The target was a bacterial RNA-binding S4 domain-containing protein.

Target sequence: MSNVTAPGSVRVDSWIWAVRVLKTRSAATAASKAGHVRVNDERAKAAQPVRIGDEVRVRTGEGERILIVRRLIVKRVSAPVAAECFEDLTPPPPPREERVLTAVRDRGAGRPTKKDRRDIDRLLGEHPGP

Starting antibody Fv, numbered sequentially along each chain: VH: EVQLVQSGAEVKKPGSSVKVSCKASGGSFGNYFISWVRQAPGQGLEWMGVILIILGFTNYAQKFQGRVTITADESTSTAYMELSSLRSEDTAVYYCARSLDPYGYIDLAYWGQGTLVTVSS VL: NFMLTQPHSVSESPGKTVTISCTRSSGSIDDESVQWYQQRPGSAPTTVIYEDNKRPSGVPDRFSGSIDSSSNSASLTISGLKTEDEADYYCQSLGEDGAYAVFGGGTKLTVL

Here is the predicted structure of the unmutated complex.
Amino acid sequence: MSNVTAPGSVRVDSWIWAVRVLKTRSAATAASKAGHVRVNDERAKAAQPVRIGDEVRVRTGEGERILIVRRLIVKRVSAPVAAECFEDLTPPPPPREERVLTAVRDRGAGRPTKKDRRDIDRLLGEHPGP
Amino acid sequence: EVQLVQSGAEVKKPGSSVKVSCKASGGSFGNYFISWVRQAPGQGLEWMGVILIILGFTNYAQKFQGRVTITADESTSTAYMELSSLRSEDTAVYYCARSLDPYGYIDLAYWGQGTLVTVSS
Amino acid sequence: NFMLTQPHSVSESPGKTVTISCTRSSGSIDDESVQWYQQRPGSAPTTVIYEDNKRPSGVPDRFSGSIDSSSNSASLTISGLKTEDEADYYCQSLGEDGAYAVFGGGTKLTVL
């Protein structure tokens, strides 16, 4: 949504982080490297550009998100603003009779935090910086 | 340069309400976050809530839920904060603040001059 | 729901360097951006750092911000300390979904 963003494209890892699909930039970069991100049905590298109208699929511990890019941003925004940056085509989760147990079940498979990603980056010899 | 000008100081009795205004000049209003923050004498900053008019979004700190209402009038570029059921602990300077970027995140880049609200018998 | 803890006060001599910490009580300091505000007595706050380490136009480069993931904290560092830097300093981050702001308790900086 930034008016200073040049028209054209944004890195997919930056965009996924900016619209709050993943909590940290490092997690978004790692998801791309691990093959969890597709752009228009093709596996995307972290630096893969995305443009308005592209379909972005992100596999997370909570399932796959399917988003159509509506706005190009490079800064992380609050959730109500993020919702304006994509059309969400993610199918609703299957009904499960035990939603409380679902939240507990995902404890070990939840989204990485910035801290989790920094730990991974340290192991890989990368250091996320400001 | 954006300027935020707030209404004048008020003296209120316990149990009443206060409504503070915050008029913005020098730019767009409805596509920015407008936060309200208070500061009791000798105390730190306490975030009360926020509005983003163009998206119909409001949010309030849990401490003030049920007592605070934040509204805005885009035609006059004015935000309002109303705090009800006042008590002596609500004596504070009340600030409005606008985010740096439109359609961004909640930061407080530009601040009003503050409005002293005194609650006393 | 988390707290940001700052020291109540710090002091240092002109020309020296001071660092003010801001420690997040639960969750990761890395989850959301951190801002720093300066408030001189009798005045509204002003921003000295946003997005962890960026300076608004007009803020001298002797103000810097940093994040330390291992201590779960942010820091504001002021080098070349001047008497005009005497003020209260607040850190601020965002809560869940970036939908609300959280302030630290504030730090009084005294320049002696």

All structures and binding effects here are model predictions, and experiments might show otherwise.

## Variant 1: heavy 103, light 28

Heavy Tyr103 to Phe altered a CDR-H3 residue that grazed target Val77 and Val81, while light Ser28 to Ile altered one with no stable contact. The pair was expected to make little difference. The pose shifted and Phe103 lay against target Arg71 and Val81, suggesting that the hydroxyl was dispensable. The starting design remained the baseline.

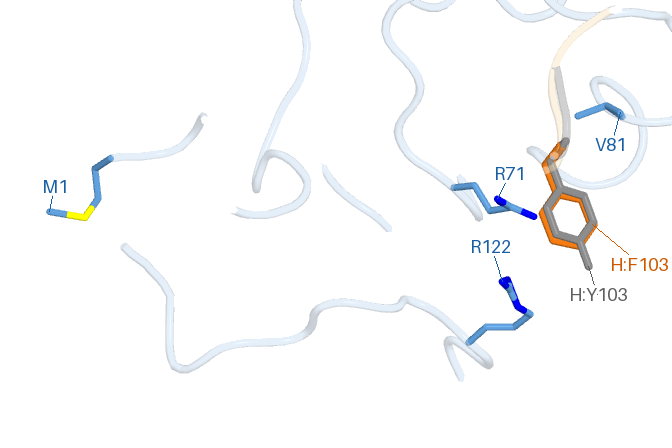
Heavy Tyr103 (gray) to Phe (orange), with target Arg71 and Val81 in blue. These views use one predicted model apiece and draw its polar contacts as dashes; the text goes by what most predictions agree on, which may be fewer bonds.

## Variant 2: heavy 104, light 31 and 97

The changes were heavy Gly104 to Trp, light Asp31 to Gln and light Asp97 to Ile. Gly104 and Asp97 had made backbone-to-backbone hydrogen bonds with target Ser78 and Ala79 respectively, and Asp31 a salt bridge with target Lys23. Together they were expected to hurt badly. No reliable pose emerged, perhaps because tryptophan prevented the backbones from meeting.

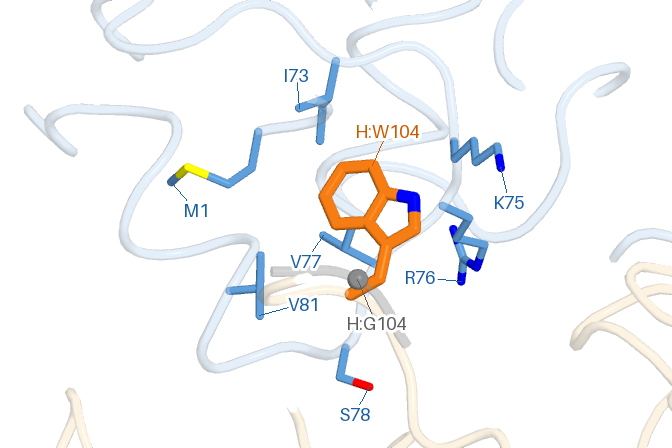
Heavy Gly104 to Trp, overlaid on the baseline pose near target Val77 and Ser78.

## Variant 3: heavy 33, light 53 and 97

Heavy Phe33 to Arg replaced a ring resting on target Ser78 and Val81. With it came light Asn53 to Asp, at a position without steady contact, and light Asp97 to Tyr, beside target Ala79. This set was expected to hurt severely, and the binder could not be placed confidently. Burying a charge against valine was one plausible cause.

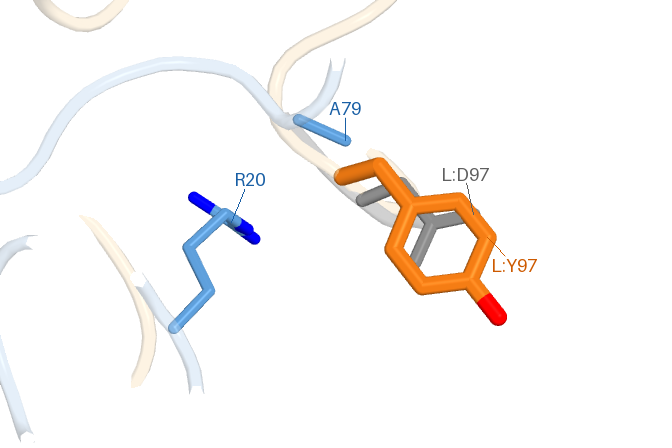
Light Asp97 to Tyr, overlaid on the baseline pose near target Arg20 and Ala79.

## Variant 4: heavy 106, light 31

Heavy Ile106 to Tyr enlarged a residue that brushed target Ser78, and light Asp31 to Lys reversed the charge paired with target Lys23. The expectation was that this would hurt greatly. The pose became uncertain, possibly through repulsion between the lysines or crowding by tyrosine.

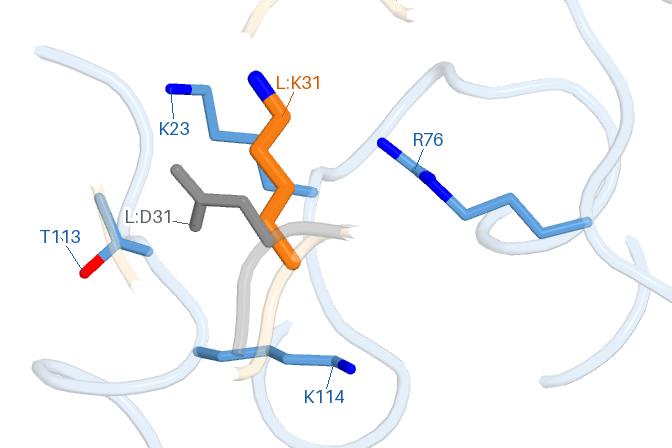
Light Asp31 to Lys, overlaid on the baseline pose near target Lys23 and Arg76.

## Variant 5: heavy 33 and 105, light 98

Heavy Phe33 to Met, heavy Tyr105 to Leu and light Gly98 to Tyr all surrounded target Ser78. Phe33 had packed against it, Tyr105 had skimmed it, and the Gly98 backbone had hydrogen-bonded to it. The combination was expected to hurt substantially. No dependable pose remained, and tyrosine may have been too large for the glycine's place.

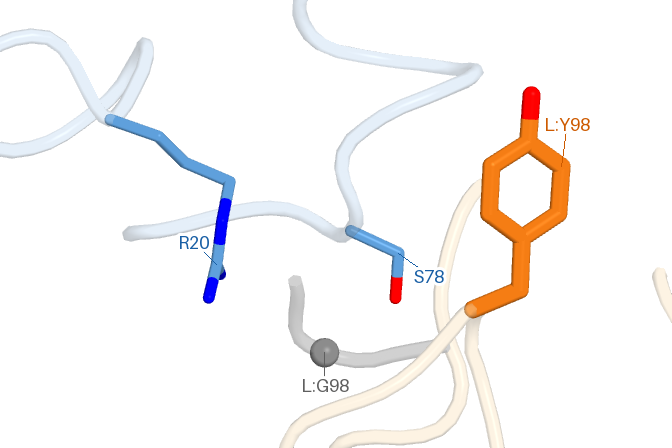
Light Gly98 to Tyr, overlaid on the baseline pose near target Arg20 and Ser78.

## Variant 6: heavy 57 and 103

Heavy Phe57 to Ile removed a ring from target Pro80, and heavy Tyr103 to Ser removed one loosely touching target Val77 and Val81. These changes were expected to hurt sharply. The model settled on no convincing arrangement, conceivably because too little nonpolar surface covered that patch.

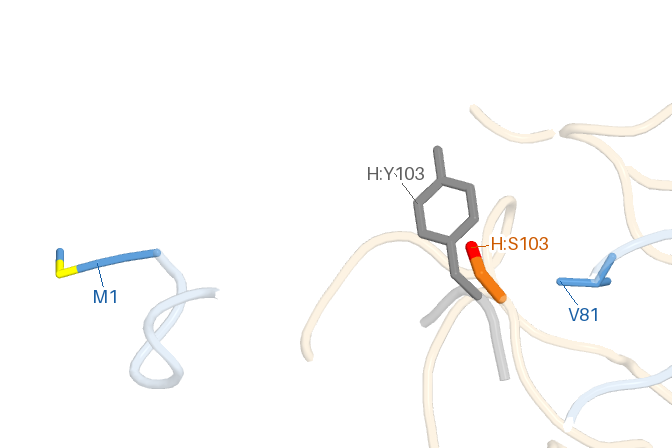
Heavy Tyr103 to Ser, with target Met1 and Val81.

## Variant 7: light 31 and 97

Light Asp31 to Glu lengthened the acid paired with target Lys23, and light Asp97 to Leu removed a charge beside target Ala79. The pair was expected to help and became the baseline.

In a shifted pose, Glu31 traded the salt bridge for a hydrogen bond from its backbone to target Arg76. The Leu97 backbone kept its bond to Ala79 and added one to target Arg20, while heavy Phe33 reached target Pro80. Since the new bonds used the binder's backbone, the benefit may have come from better seating.

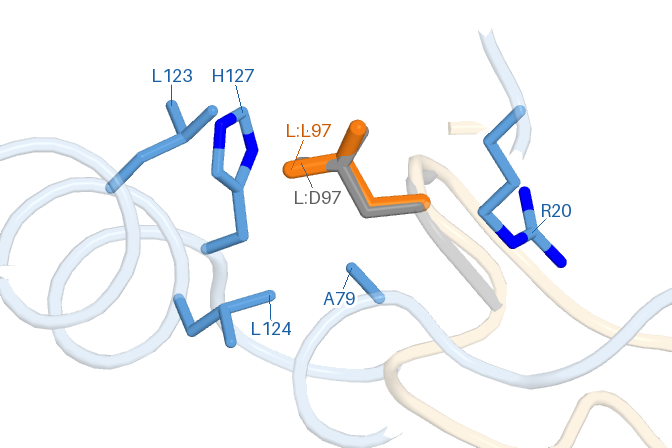
Light Asp97 to Leu near target Arg20 and Ala79, with the earlier binder overlaid on the new pose.

## Variant 8: heavy 55 and 106

Heavy Leu55 to Tyr changed a side chain nestled against target Pro80, Val81 and Glu84. Heavy Ile106 to Thr changed a residue whose backbone now bonded to target Ser78. Jointly they were expected to hurt badly. With no trustworthy pose, crowding by tyrosine remained only a guess.

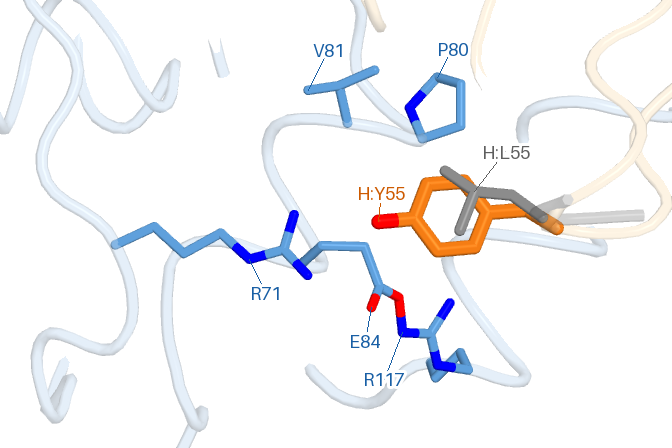
Heavy Leu55 to Tyr, overlaid on the baseline pose near target Pro80, Val81 and Glu84.

## Variant 9: heavy 103 and 105, light 99

This variant combined heavy Tyr103 to Leu, heavy Tyr105 to Asn and light Ala99 to Thr. Tyr103 had grazed target Arg71, Val77 and Val81, Tyr105 had leaned on Val77, and Ala99 had lacked a steady partner. The changes were expected to help, and all were carried forward.

The pose moved again, with Leu103 against Val81 and Thr99 just reaching target Ala79 and Pro80. Asn105 still touched Val77 and hydrogen-bonded to the backbone of target Arg76 and Ser78, and to the Ser78 side chain. A small amide suits exposed loop backbone, which probably outweighed the loss of heavy Phe33's Pro80 contact and heavy Ile106's Ser78 bond.

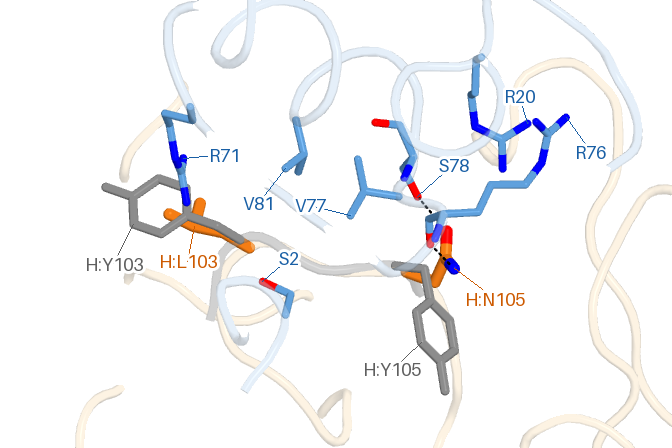
Heavy Tyr105 to Asn and Tyr103 to Leu, with target Arg76, Val77, Ser78 and Val81.

## Variant 10: heavy 55 and 103, light 31

Heavy Leu55 to Glu and heavy Leu103 to Val altered the packing around target Val81, with Leu55 also covering target Pro80 and Glu84. Light Glu31 to Asp shortened a residue touching target Lys23 and Arg76. This was expected to hurt severely. The pose was unresolved, but placing an acid beside Glu84 seemed a likely liability.

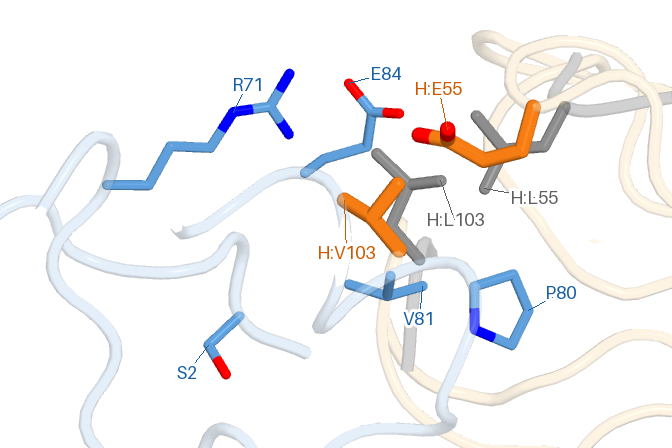
Heavy Leu55 to Glu and Leu103 to Val, with target Pro80, Val81 and Glu84.

## Variant 11: heavy 55 and 103

Heavy Leu55 to Asn and heavy Leu103 to Val replaced the same leucines around target Val81. They were expected to hurt greatly. Val103 still met Val81, while Asn55 exchanged its packing for a hydrogen bond to target Glu84. That bond was apparently poor compensation, although the shorter valine could also have contributed.

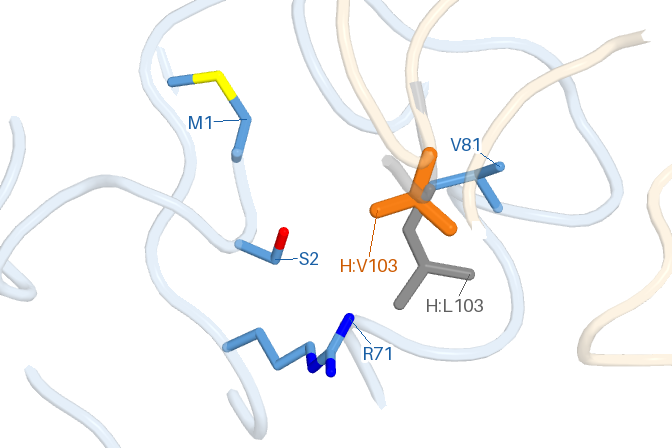
Heavy Leu103 to Val, with target Arg71 and Val81.

## Variant 12: heavy 106

Heavy Ile106 to Pro came alone, at a position in glancing contact with target Ser78. It was expected to help and joined the baseline. Proline touched Ser78 just as lightly, and light Glu31 lost its bond to target Arg76, so contacts did not explain the gain. Proline's restricted backbone may have steadied CDR-H3.

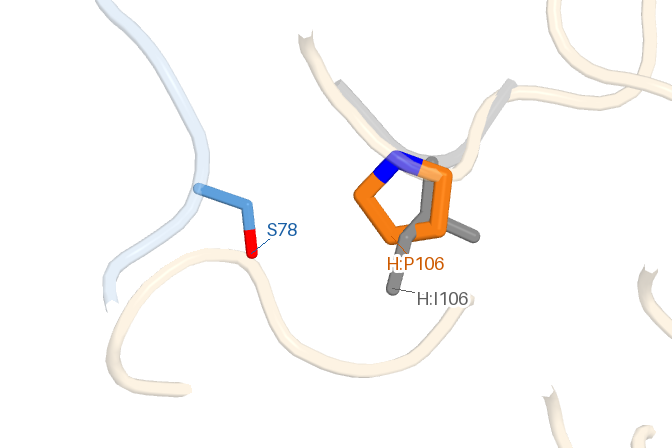
Heavy Ile106 to Pro near target Ser78, with the earlier binder overlaid on the new pose.

## Variant 13: heavy 53 and 56, light 99

The changes were heavy Ile53 to Asp, heavy Gly56 to Tyr and light Thr99 to Trp. Ile53 had rested on target Ala109, Gly56 had skimmed target Arg107 and Gly110, and Thr99 had brushed target Ser78 through Pro80. The set was expected to hurt substantially.

Tyr56 spread over target Ala109 through Pro112, but Asp53 lost contact and Trp99 only grazed Pro80. Ser78 lost its bond from light Gly98 and gained one from heavy Gly104. The added surface apparently could not offset these disturbances.

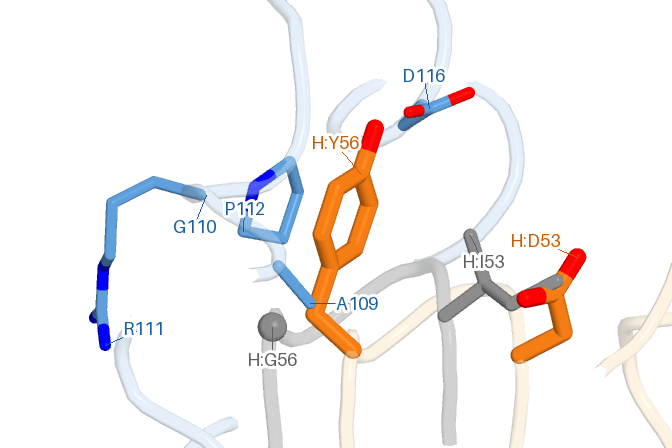
Heavy Gly56 to Tyr and Ile53 to Asp, with target Ala109 through Pro112.

## Variant 14: heavy 33, 56 and 57

Heavy Phe33 to Tyr, Gly56 to Leu and Phe57 to Trp each added bulk. Phe33 had covered target Ser78 and Val81, Gly56 had lain near target Arg107 and Gly110, and Phe57 had met target Pro80, Ala103 and Val104. Together they were expected to hurt.

Leu56 reached target Gly110 through Pro112, but Trp57 retained only Pro80. Tyr33 hydrogen-bonded to Ser78 while light Gly98 stopped doing so, suggesting competition for that serine.

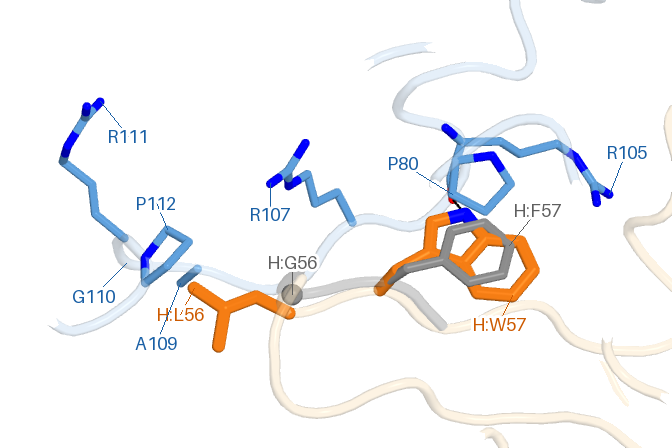
Heavy Gly56 to Leu and Phe57 to Trp, with target Pro80 and Gly110 through Pro112.

## Variant 15: heavy 51, 54 and 57

Heavy Ile51 to Leu, Ile54 to Trp and Phe57 to Tyr all fell in CDR-H2. Ile51 had touched target Ala109, Ile54 target Asp116 and Ile120, and Phe57 target Pro80, Ala103 and Val104. This combination was expected to hurt badly. The pose shifted, Leu51 and Trp54 made no steady contact, and Tyr57 kept only Pro80. The shapes of the isoleucines probably mattered as well as their hydrophobicity.

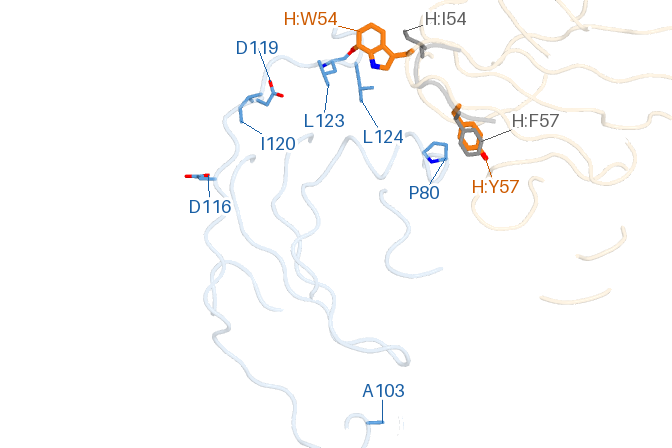
Heavy Ile54 to Trp and Phe57 to Tyr, with target Pro80, Asp116 and Ile120.

## Variant 16: heavy 33 and 53, light 31

Heavy Phe33 to Tyr, at target Ser78 and Val81, accompanied heavy Ile53 to Leu, at target Ala109, and light Glu31 to Asp, at target Lys23. These were expected to hurt.

Asp31 regained its salt bridge, light Thr99 settled against target Pro80, and Tyr33 and heavy Gly104 bonded to Ser78. However, Leu53 left Ala109, Tyr33 left Val81, and light Gly98 again released Ser78. Those losses presumably counted for more.

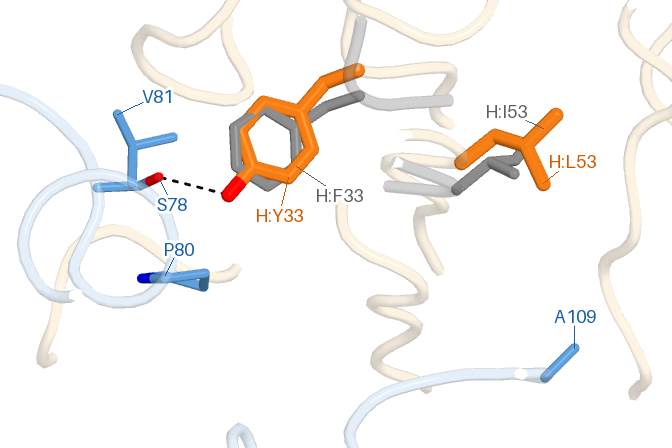
Heavy Phe33 to Tyr and Ile53 to Leu, with target Ser78, Val81 and Ala109.

## Variant 17: heavy 57

Heavy Phe57 to Tyr added a hydroxyl to the ring against target Pro80, Ala103 and Val104. It was expected neither to help nor to hurt appreciably, so the baseline stood. Only the Pro80 contact persisted, suggesting that it mattered most and that variant 15 suffered mainly from its other changes.

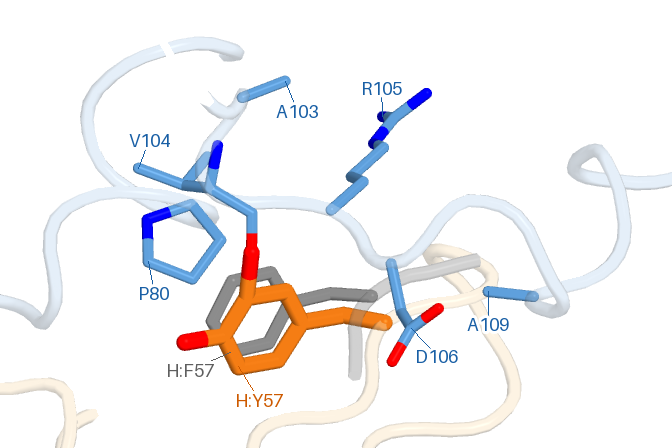
Heavy Phe57 to Tyr, with target Pro80, Ala103 and Val104.

## What the predictions favored

Variant 12 was the best overall and was predicted to be far better than the start. It carried heavy Leu103, Asn105 and Pro106 with light Glu31, Leu97 and Thr99.

Final design: VH: EVQLVQSGAEVKKPGSSVKVSCKASGGSFGNYFISWVRQAPGQGLEWMGVILIILGFTNYAQKFQGRVTITADESTSTAYMELSSLRSEDTAVYYCARSLDPLGNPDLAYWGQGTLVTVSS VL: NFMLTQPHSVSESPGKTVTISCTRSSGSIDEESVQWYQQRPGSAPTTVIYEDNKRPSGVPDRFSGSIDSSSNSASLTISGLKTEDEADYYCQSLGELGTYAVFGGGTKLTVL

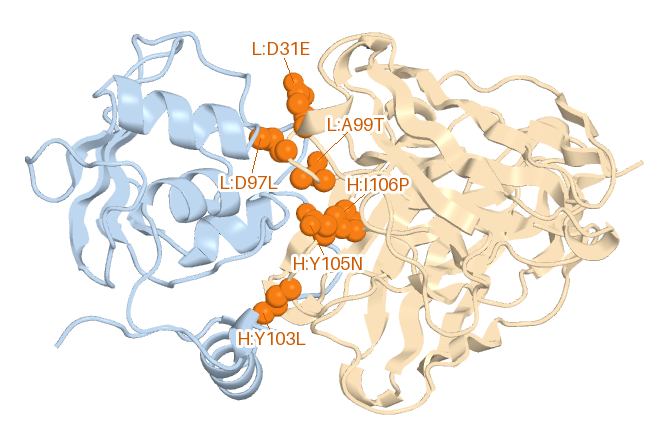
The final complex, with the target pale blue, the binder pale orange and the changed side chains as orange spheres.

The predictions favored a close fit to target Arg76 through Ala79, using backbone bonds from heavy Gly104, light Leu97 and light Gly98, a small amide at heavy 105, and proline next to it. Acids at heavy 101 and light 31, 32 and 51 complemented target Arg20, Lys23, Lys75 and Arg76.

Around target Pro80 and Val81, they favored nonpolar heavy-chain side chains: Phe at 33, Leu at 55 and 103, and Phe or Tyr at 57. Isoleucines at heavy 51, 53 and 54 suited target Ala109 and Ile120.

The changes to avoid, inferred only from combinations, were bulk at heavy 104 or light 98, a positive charge at light 31, polar replacements at heavy 33 or 55, and reshaping of the CDR-H2 isoleucines.